Sequence changes in a nanobody against a TusA family sulfurtransferase from Thalassotalea

The target is a sulfurtransferase TusA family protein from Thalassotalea, and the binder is a nanobody; residues in each are numbered sequentially along the chain shown.

Target sequence: MADFLVYDGRNDKCPLPLVTTKLLLKKLASGEKAVVHLKDPGSLADIPAWLQTQRVRICQKTNADASVTLTITKE

Starting nanobody, the first template: QVQLQESGGGLVQAGGSLRLSCAGSGRAFSSYTIAWFRQAPGKEREFVSSINLSGGATVYRDSVKGRFTIARDNAANAVYLQMNSLKPEDTAVYYCAADSDYGDNEYWGQGTQVTVSS

The predicted pose of the binder on its target:
């Protein structure tokens, strides 16, 4: 059973989380998942917006510490 | 162009540790995201972990998170994979690969064997 990739970007500032997310999507096979943890306000705006232009499914959860967890499934 | 050489593989008992090294040569090694992949006999190659050019952003396959740690030393032109709490299912040839943030080029090492005995 395939597991998933994890990027903990809670301490990273833009553009690093966006660049990292682009590269990890490049490494996902169709149907695989990545979990990305974000906190930087610029990244919280940029990454979901960019993902909408990609062939992916996104689930977003806002955590109690104001960080956001994105679960990205490559279609 | 970048050339990569893995080292540090070997035979270890389950629960043990190994540290793999990916030594880079050629220009601009520090400008690449470095990733570790592994391939077990009869299986497809799989992503293990990566580290960006600055060393701040790391990615792990969930099954190794907490046991493996990736780090880079740009002064030494090297990336390391510290593998702790090794399990027999970690047995594979481990490859390092370099990928630029903006390009499509990938450069691969020759691989280093890791064997974990029960």
């Amino acid at each position: 059973m395939a597991d998933f990739l994890v990027y903990d970007g809670r301490n990273d500032k833009c553009p690093l989380p966006l660049v990292t997310t682009k590269l990890l999507l490049k490494k996902l096979a169709s149907g695989e998942k990545a979990v990305v943890h974000l906190k930087d306000p610029g990244s919280l705006a940029d990454i979901p917006a960019w993902l909408q232009t990609q062939r992916v499914r996104i689930c977003q959860k806002t955590n109690a510490d104001a960080s956001v967890t994105l679960t990205i499934t490559k279609e | 162009q970048v050339q990569l050489q893995e080292s540090g593989g070997g035979l270890v008992q389950a629960g043990g540790s190994l540290r793999l090294s990916c030594a880079g040569s050629g220009r601009a090694f520090s400008s690449y995201t470095i990733a570790w992949f592994r391939q077990a006999p009869g299986k497809e190659r799989e992503f293990v972990s990566s580290i960006n050019l600055s060393g701040g952003a790391t990615v792990y396959r969930d099954s190794v998170k907490g046991r493996f740690t990736i780090a880079r030393d740009n002064a030494a032109n090297a990336v390391y994979l510290q593998m702790n709490s090794l399990k027999p299912e970690d047995t594979a040839v481990y490859y390092c690969a370099a990928d630029s943030d903006y390009g499509d080029n990938e450069y691969w090492g020759q691989g280093t064997q890791v064997t974990v005995s029960s």

Every structure, contact and change in binding reported here is computed by a structure prediction model, which scores the modelled interface; nothing is measured.

The first mutant is G103L/E106D, with both replacements in CDR3. Our model suggests that G103L/E106D strongly hinders recognition of the target. In the template, the backbone of G103 hydrogen-bonds to target K26, while the acidic side chain of E106 forms a salt bridge with target K27. The mutant has no reliably modelled interface, so the fate of these two contacts is unknown. Leucine is much bulkier than glycine and aspartate is shorter than glutamate, so either change could plausibly disturb this region, but the pair cannot be separated. The starting sequence remains the template.

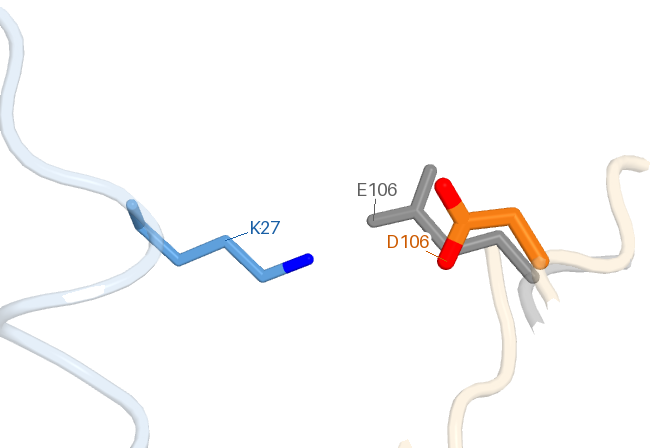
Close-up of E106D, with the variant laid onto the earlier design's pose: the old side chain is gray, the new one orange, and target residue K27 blue. The close-ups each come from a single predicted structure, whose polar contacts are dashed; the description keeps to bonds found in a majority of the models.

The next mutant is S54N/D99E, which pairs a CDR2 replacement with one in CDR3. When introduced into this binder, S54N/D99E is predicted to improve binding to the target by a large margin. Neither S54 nor N54 makes a lasting contact with the target. At position 99, aspartate bridges target K26 and K27, whereas glutamate keeps only the bridge to K27. The backbone hydrogen bond to K26 also moves from G103 to Y102. Glutamate preserves the negative charge that suits these lysines, but the contacts do not explain so large a gain, nor do they show which replacement matters. S54N/D99E becomes the template.

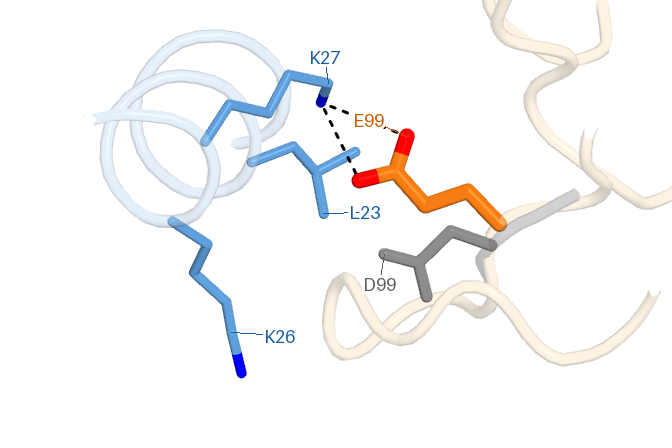
Close-up of D99E with target residues L23, K26 and K27.

S100F/D101Y places two aromatic residues side by side in CDR3. Of the two, the template and the S100F/D101Y variant, the better predicted binder of the target is the template, by a wide margin. S100 and D101 both lie only at the edge of target L23. In the mutant, F100 shifts to slight contact with K26, and Y101 lies against K22 and L23. The backbone hydrogen bond from Y102 to K26 disappears. The added aromatic surface therefore gains contact without a predicted benefit, possibly because the bulk disturbs the CDR3 backbone. The template is unchanged.

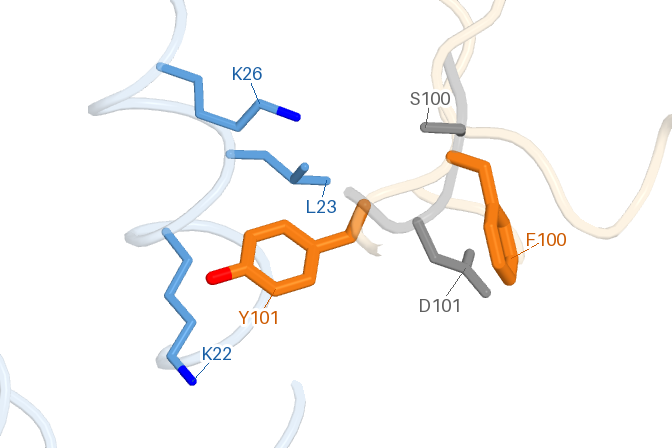
Close-up of S100F and D101Y with target residues K22, L23 and K26.

N52I/E99D changes the middle of CDR2 and returns position 99 to its starting aspartate. If I had to sum up N52I/E99D in a word, it'd be better, as a prediction. N52 makes only slight contact with target L16, while I52 reaches L16, V19, T20 and L23. D99 retains the salt bridge with K27. Elsewhere, V59 gains contact with L24, and R61 gains a salt bridge with E32. A likely reason for the improvement is that a greasy isoleucine suits this largely nonpolar patch better than polar asparagine, although E99D is present too. Both replacements are carried forward, together with N54.

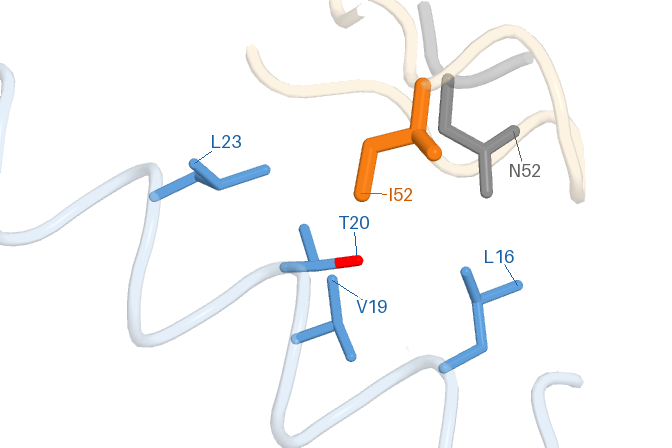
Close-up of N52I with target residues L16, V19, T20 and L23.

T33S/Y102I combines a small change in CDR1 with a larger one in CDR3. As long as T33S/Y102I is included, the binder is predicted to outbind the template. The replaced positions themselves reveal little: residue 33 stays in marginal contact with target L23 as either threonine or serine, and residue 102 has no lasting contact as either tyrosine or isoleucine. The visible gains lie elsewhere, with F37 now against K27 and D101 against V19. These contacts may contribute, but they do not show how the replacements produce the gain or which one is responsible. T33S/Y102I joins the template.

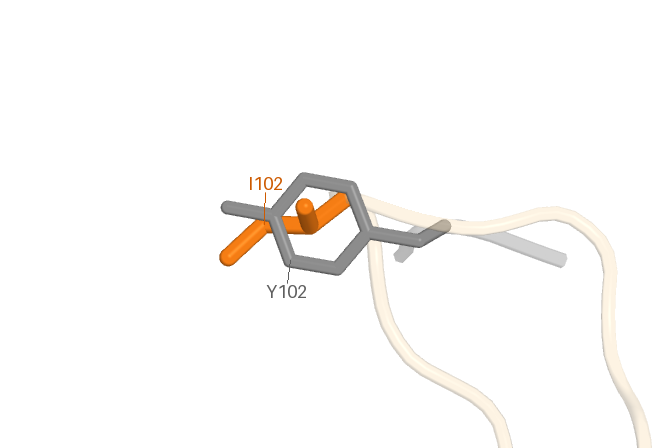
Close-up of Y102I, where no target residue is close enough to be drawn.

I52L/N54F alters two CDR2 positions. Our model suggests that I52L/N54F severely hinders recognition of the target. L52 still contacts V19, T20 and L23 but loses L16, and F54 gives up the slight contact that N54 makes with L16. In CDR3, the backbone hydrogen bond from S100 to K26 and the contact between D101 and V19 are also lost. Leucine is as greasy as isoleucine but differently branched, so shape may matter at position 52; the large phenylalanine at 54 could equally be to blame. The template keeps I52 and N54.

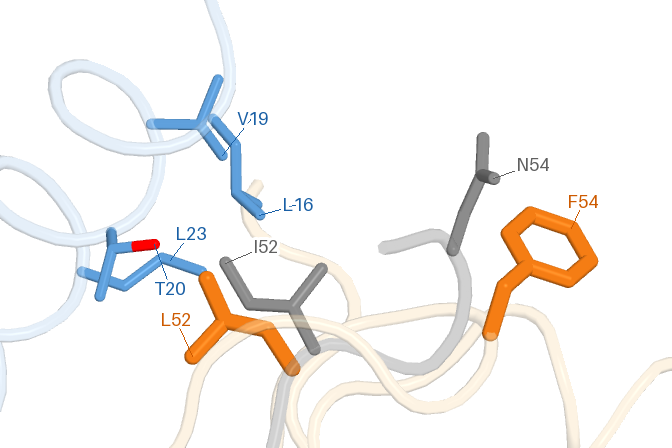
Close-up of I52L and N54F with target residues L16, V19, T20 and L23.

T58N/D99N replaces one residue near the end of CDR2 and another at the start of CDR3. When introduced into this binder, T58N/D99N is predicted to impair binding to the target greatly. Residue 58 keeps its light contacts with V6, Y7 and D8. At position 99, however, aspartate's salt bridges with K26 and K27 give way to a single hydrogen bond to K27. The S100 backbone bond to K26 and the D101 contact with V19 also vanish. Loss of negative charge opposite two lysines is a reasonable explanation, though T58N may contribute. Neither asparagine is retained.

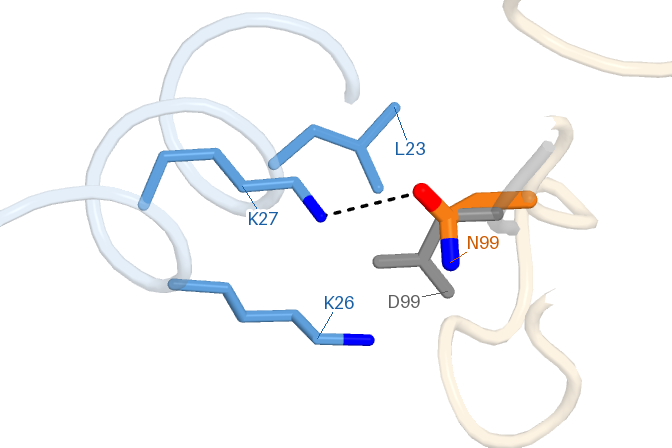
Close-up of D99N with target residues L23, K26 and K27.

I52A/S100N trims the CDR2 isoleucine and enlarges a small CDR3 residue. Of the two, the template and the I52A/S100N variant, the better predicted binder of the target is the template, again by a wide margin. I52 covers L16, V19, T20 and L23, whereas A52 only grazes L16. The backbone of S100 loses its hydrogen bond to K26, leaving N100 with marginal contact to L23, and D99 no longer bridges K26. Alanine is probably too small to fill the space occupied by isoleucine, but S100N could account for part of the loss. The template stands.

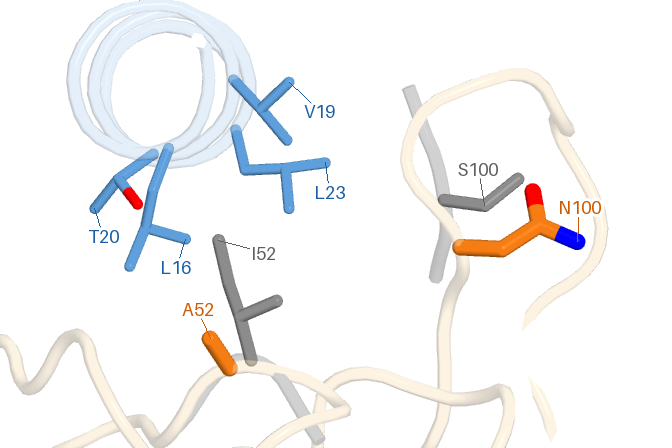
Close-up of I52A and S100N with target residues L16, V19, T20 and L23.

S100W/D101G introduces a large aromatic residue beside a glycine in CDR3. If I had to sum up S100W/D101G in a word, it'd be worse, in the model's estimate. W100 has no lasting contact with the target, and the backbone hydrogen bond from residue 100 to K26 is gone. D101 lies against V19 and L23, but G101, lacking a side chain, only skims L23. I52 also loses V19. The reduced contact fits the poorer prediction, without showing how much each replacement contributes. S100 and D101 remain in the template.

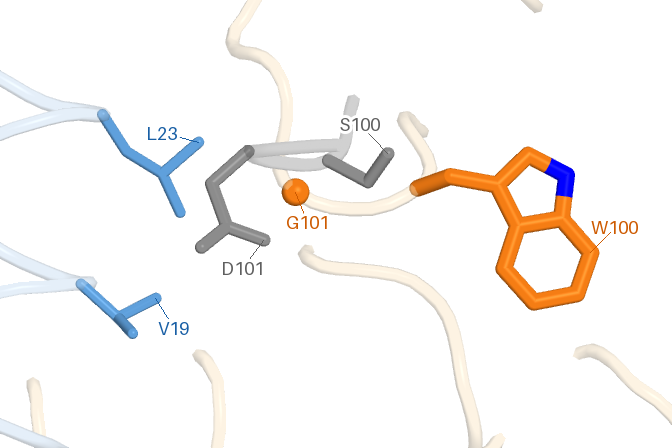
Close-up of S100W and D101G with target residues V19 and L23.

S33Y/A57V enlarges one side chain in CDR1 and another in CDR2. As long as S33Y/A57V is included, the binder is predicted to underperform the template by a large margin. Locally, both replacements add contact: Y33 reaches V19 and L23, and V57 touches D12 while keeping Y7, L16 and T20. Yet S100 loses its backbone hydrogen bond to K26, and D101 separates from both V19 and L23. The extra bulk may therefore be accommodated at the expense of CDR3, though either residue could be the cause. The template does not change.

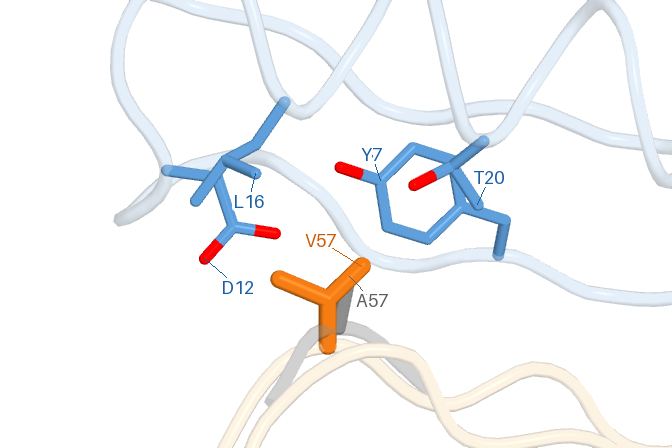
Close-up of A57V with target residues Y7, D12, L16 and T20.

I52E/G55D brings two acidic residues into CDR2. Our model suggests that I52E/G55D strongly hinders recognition of the target. I52 sits among L16, V19, T20 and L23, and G55 lies at the edge of L16. With the replacements, the interface is not modelled reliably enough to assign new contacts. A negative charge is poorly suited to the mainly nonpolar surroundings of residue 52, which probably contributes, while the separate effect of G55D remains unknown. I52 and G55 are kept.

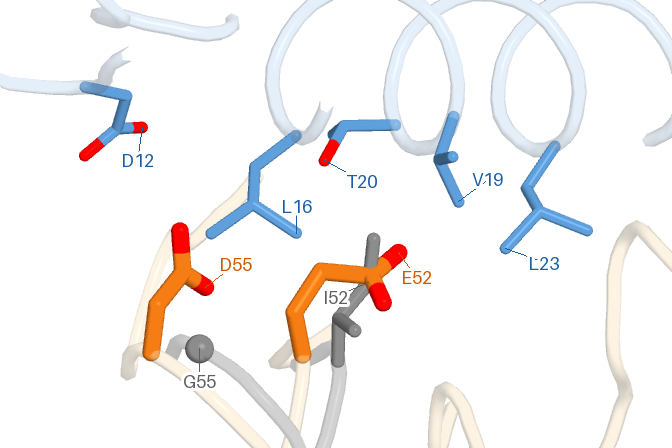
Close-up of I52E and G55D with target residues D12, L16, V19, T20 and L23.

S33D/V59I pairs an acidic replacement in CDR1 with a slightly larger nonpolar one at the end of CDR2. When introduced into this binder, S33D/V59I is predicted to impair binding to the target. D33 makes fuller contact with L23 than S33 does, while I59 keeps L24 but exchanges Y7 for T20. Contacts are also lost between F37 and K27, and between V19 and both I52 and D101. Placing a charged residue against greasy L23 is one possible cause, but V59I cannot be excluded. The template retains S33 and V59.

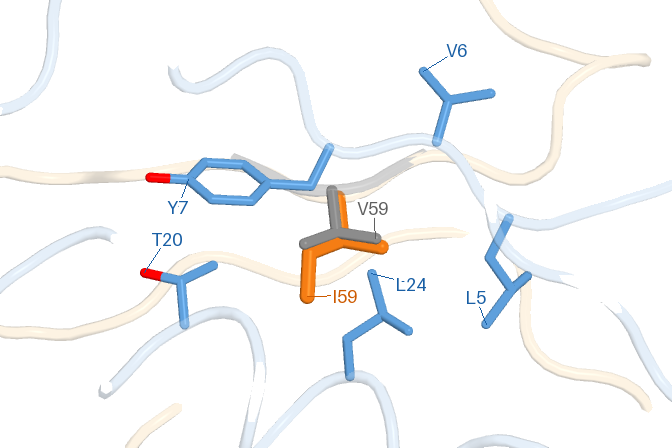
Close-up of V59I with target residues L5, V6, Y7, T20 and L24.

I52L/T58S makes two modest changes in CDR2. Of the two, the template and the I52L/T58S variant, the better predicted binder of the target is the template, by a large margin. As in the earlier mutant containing I52L, L52 keeps V19, T20 and L23 but loses L16. S58 retains slight contact with V6 and Y7 but not D8. Further away, F37 loses K27, V59 loses Y7, and the S100 backbone loses K26. The repeated loss of L16 suggests that leucine is an imperfect substitute for isoleucine, although each test includes a second replacement. Neither change is adopted.

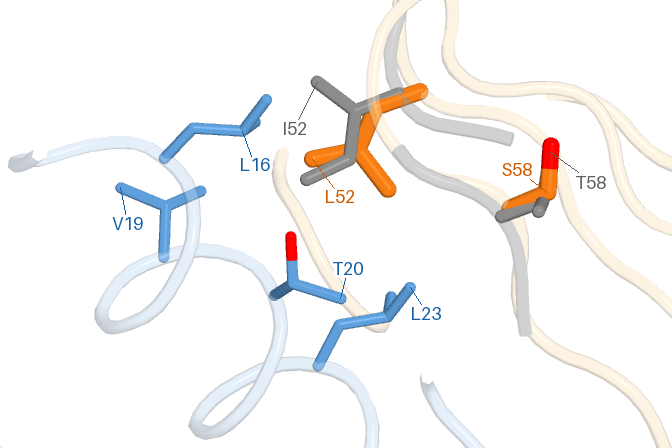
Close-up of I52L and T58S with target residues L16, V19, T20 and L23.

S33N/T58N places asparagine in both CDR1 and CDR2. If I had to sum up S33N/T58N in a word, it'd be worse, and the predicted drop is large. N33 loses the marginal contact that S33 has with L23, and N58 retains V6 and Y7 but not D8. I52 separates from L16, D101 from V19, and the S100 backbone from K26. These distant losses are more conspicuous than the local ones, but the contacts do not reveal which asparagine triggers them. The template keeps serine and threonine.

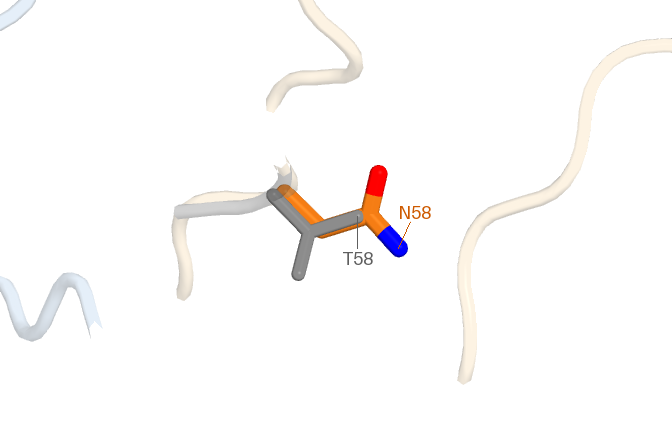
Close-up of T58N, where no target residue is close enough to be drawn.

N54L/A57W adds two larger nonpolar side chains to CDR2. As long as N54L/A57W is included, the binder is predicted to underperform the template severely. N54 touches L16 only lightly, whereas A57 fits against Y7, L16 and T20. No dependable arrangement is predicted for the mutant, so its contacts cannot be compared. Tryptophan is far larger than alanine and may not fit at this already occupied position, but N54L could also be harmful. Both replacements are left out.

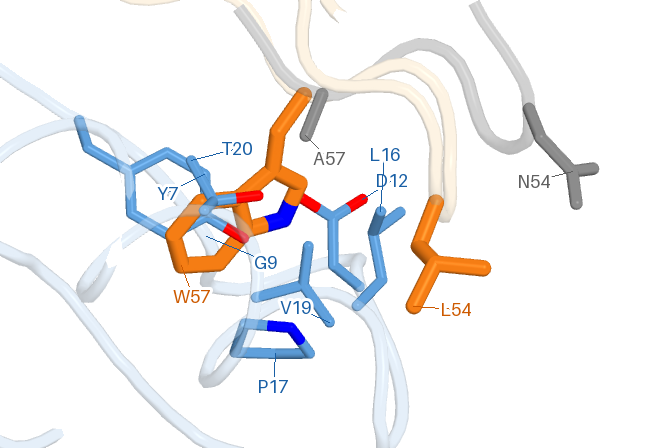
Close-up of N54L and A57W, with the variant laid onto the earlier design's pose and target residues Y7, G9, D12, L16, P17, V19 and T20.

G55L/T58S joins a large increase in size to a small decrease, both in CDR2. Our model suggests that G55L/T58S greatly hinders recognition of the target. L55 makes firmer contact with L16 than G55 does, while S58 keeps V6 and Y7 but loses D8. At the same time, I52 loses L16, A57 loses Y7, and F37 loses K27. L55 may displace neighbors that already use this surface, although T58S is not isolated. The template is retained.

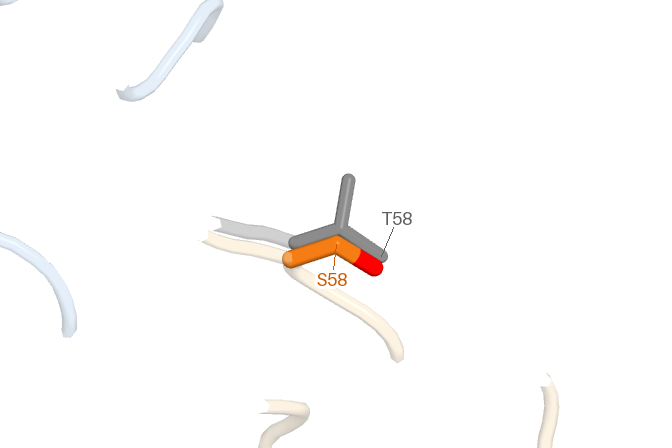
Close-up of T58S, where no target residue is close enough to be drawn.

The overall best design is therefore the template established by T33S/Y102I. It differs from the starting nanobody by T33S, N52I, S54N and Y102I, and is predicted to bind far better.

Final design: QVQLQESGGGLVQAGGSLRLSCAGSGRAFSSYSIAWFRQAPGKEREFVSSIILNGGATVYRDSVKGRFTIARDNAANAVYLQMNSLKPEDTAVYYCAADSDIGDNEYWGQGTQVTVSS

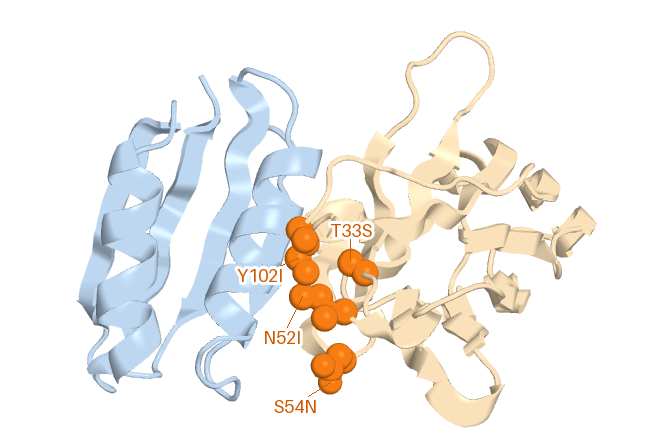
The whole final complex, with the target pale blue, the binder pale orange, and the side chains that differ from the start shown as orange spheres.

This target presents a greasy helical patch beside a pair of lysines, and the predictions favor a binder that serves both. At position 52, isoleucine covers L16, V19, T20 and L23. Polar asparagine, small alanine, charged glutamate and even leucine all appear in the poorer member of their comparisons, though always alongside another change. Nearby, the predictions favor small A57 against Y7, L16 and T20, and V59 against Y7 and L24. Larger residues at 57 fare badly, even when valine adds a contact.

Facing K26 and K27, the predictions favor acidic side chains at 99 and 106. Aspartate and glutamate both appear at 99 in improved designs, whereas uncharged asparagine accompanies a large loss. The backbone of S100 also holds K26, and D101 lies against V19 and L23; the replacements tested at these two positions all accompany losses. On the framework side, R61 pairs with acidic D3 and E32, while Y60, D62 and S63 supply backbone hydrogen bonds to V6, F4 and D3. These framework residues are never varied, so their importance is inferred from contacts alone.

The predictions advise against adding bulk at G55 or A57, placing acid at 52, or giving up the negative charge at 99. They also favor keeping S33 and T58, where every replacement tried in the later template coincides with a loss. Because every mutant carries two replacements, these remain tendencies, not isolated effects. The broader lesson is that a new contact is not necessarily a gain: several mutants add one locally while losing others across the interface.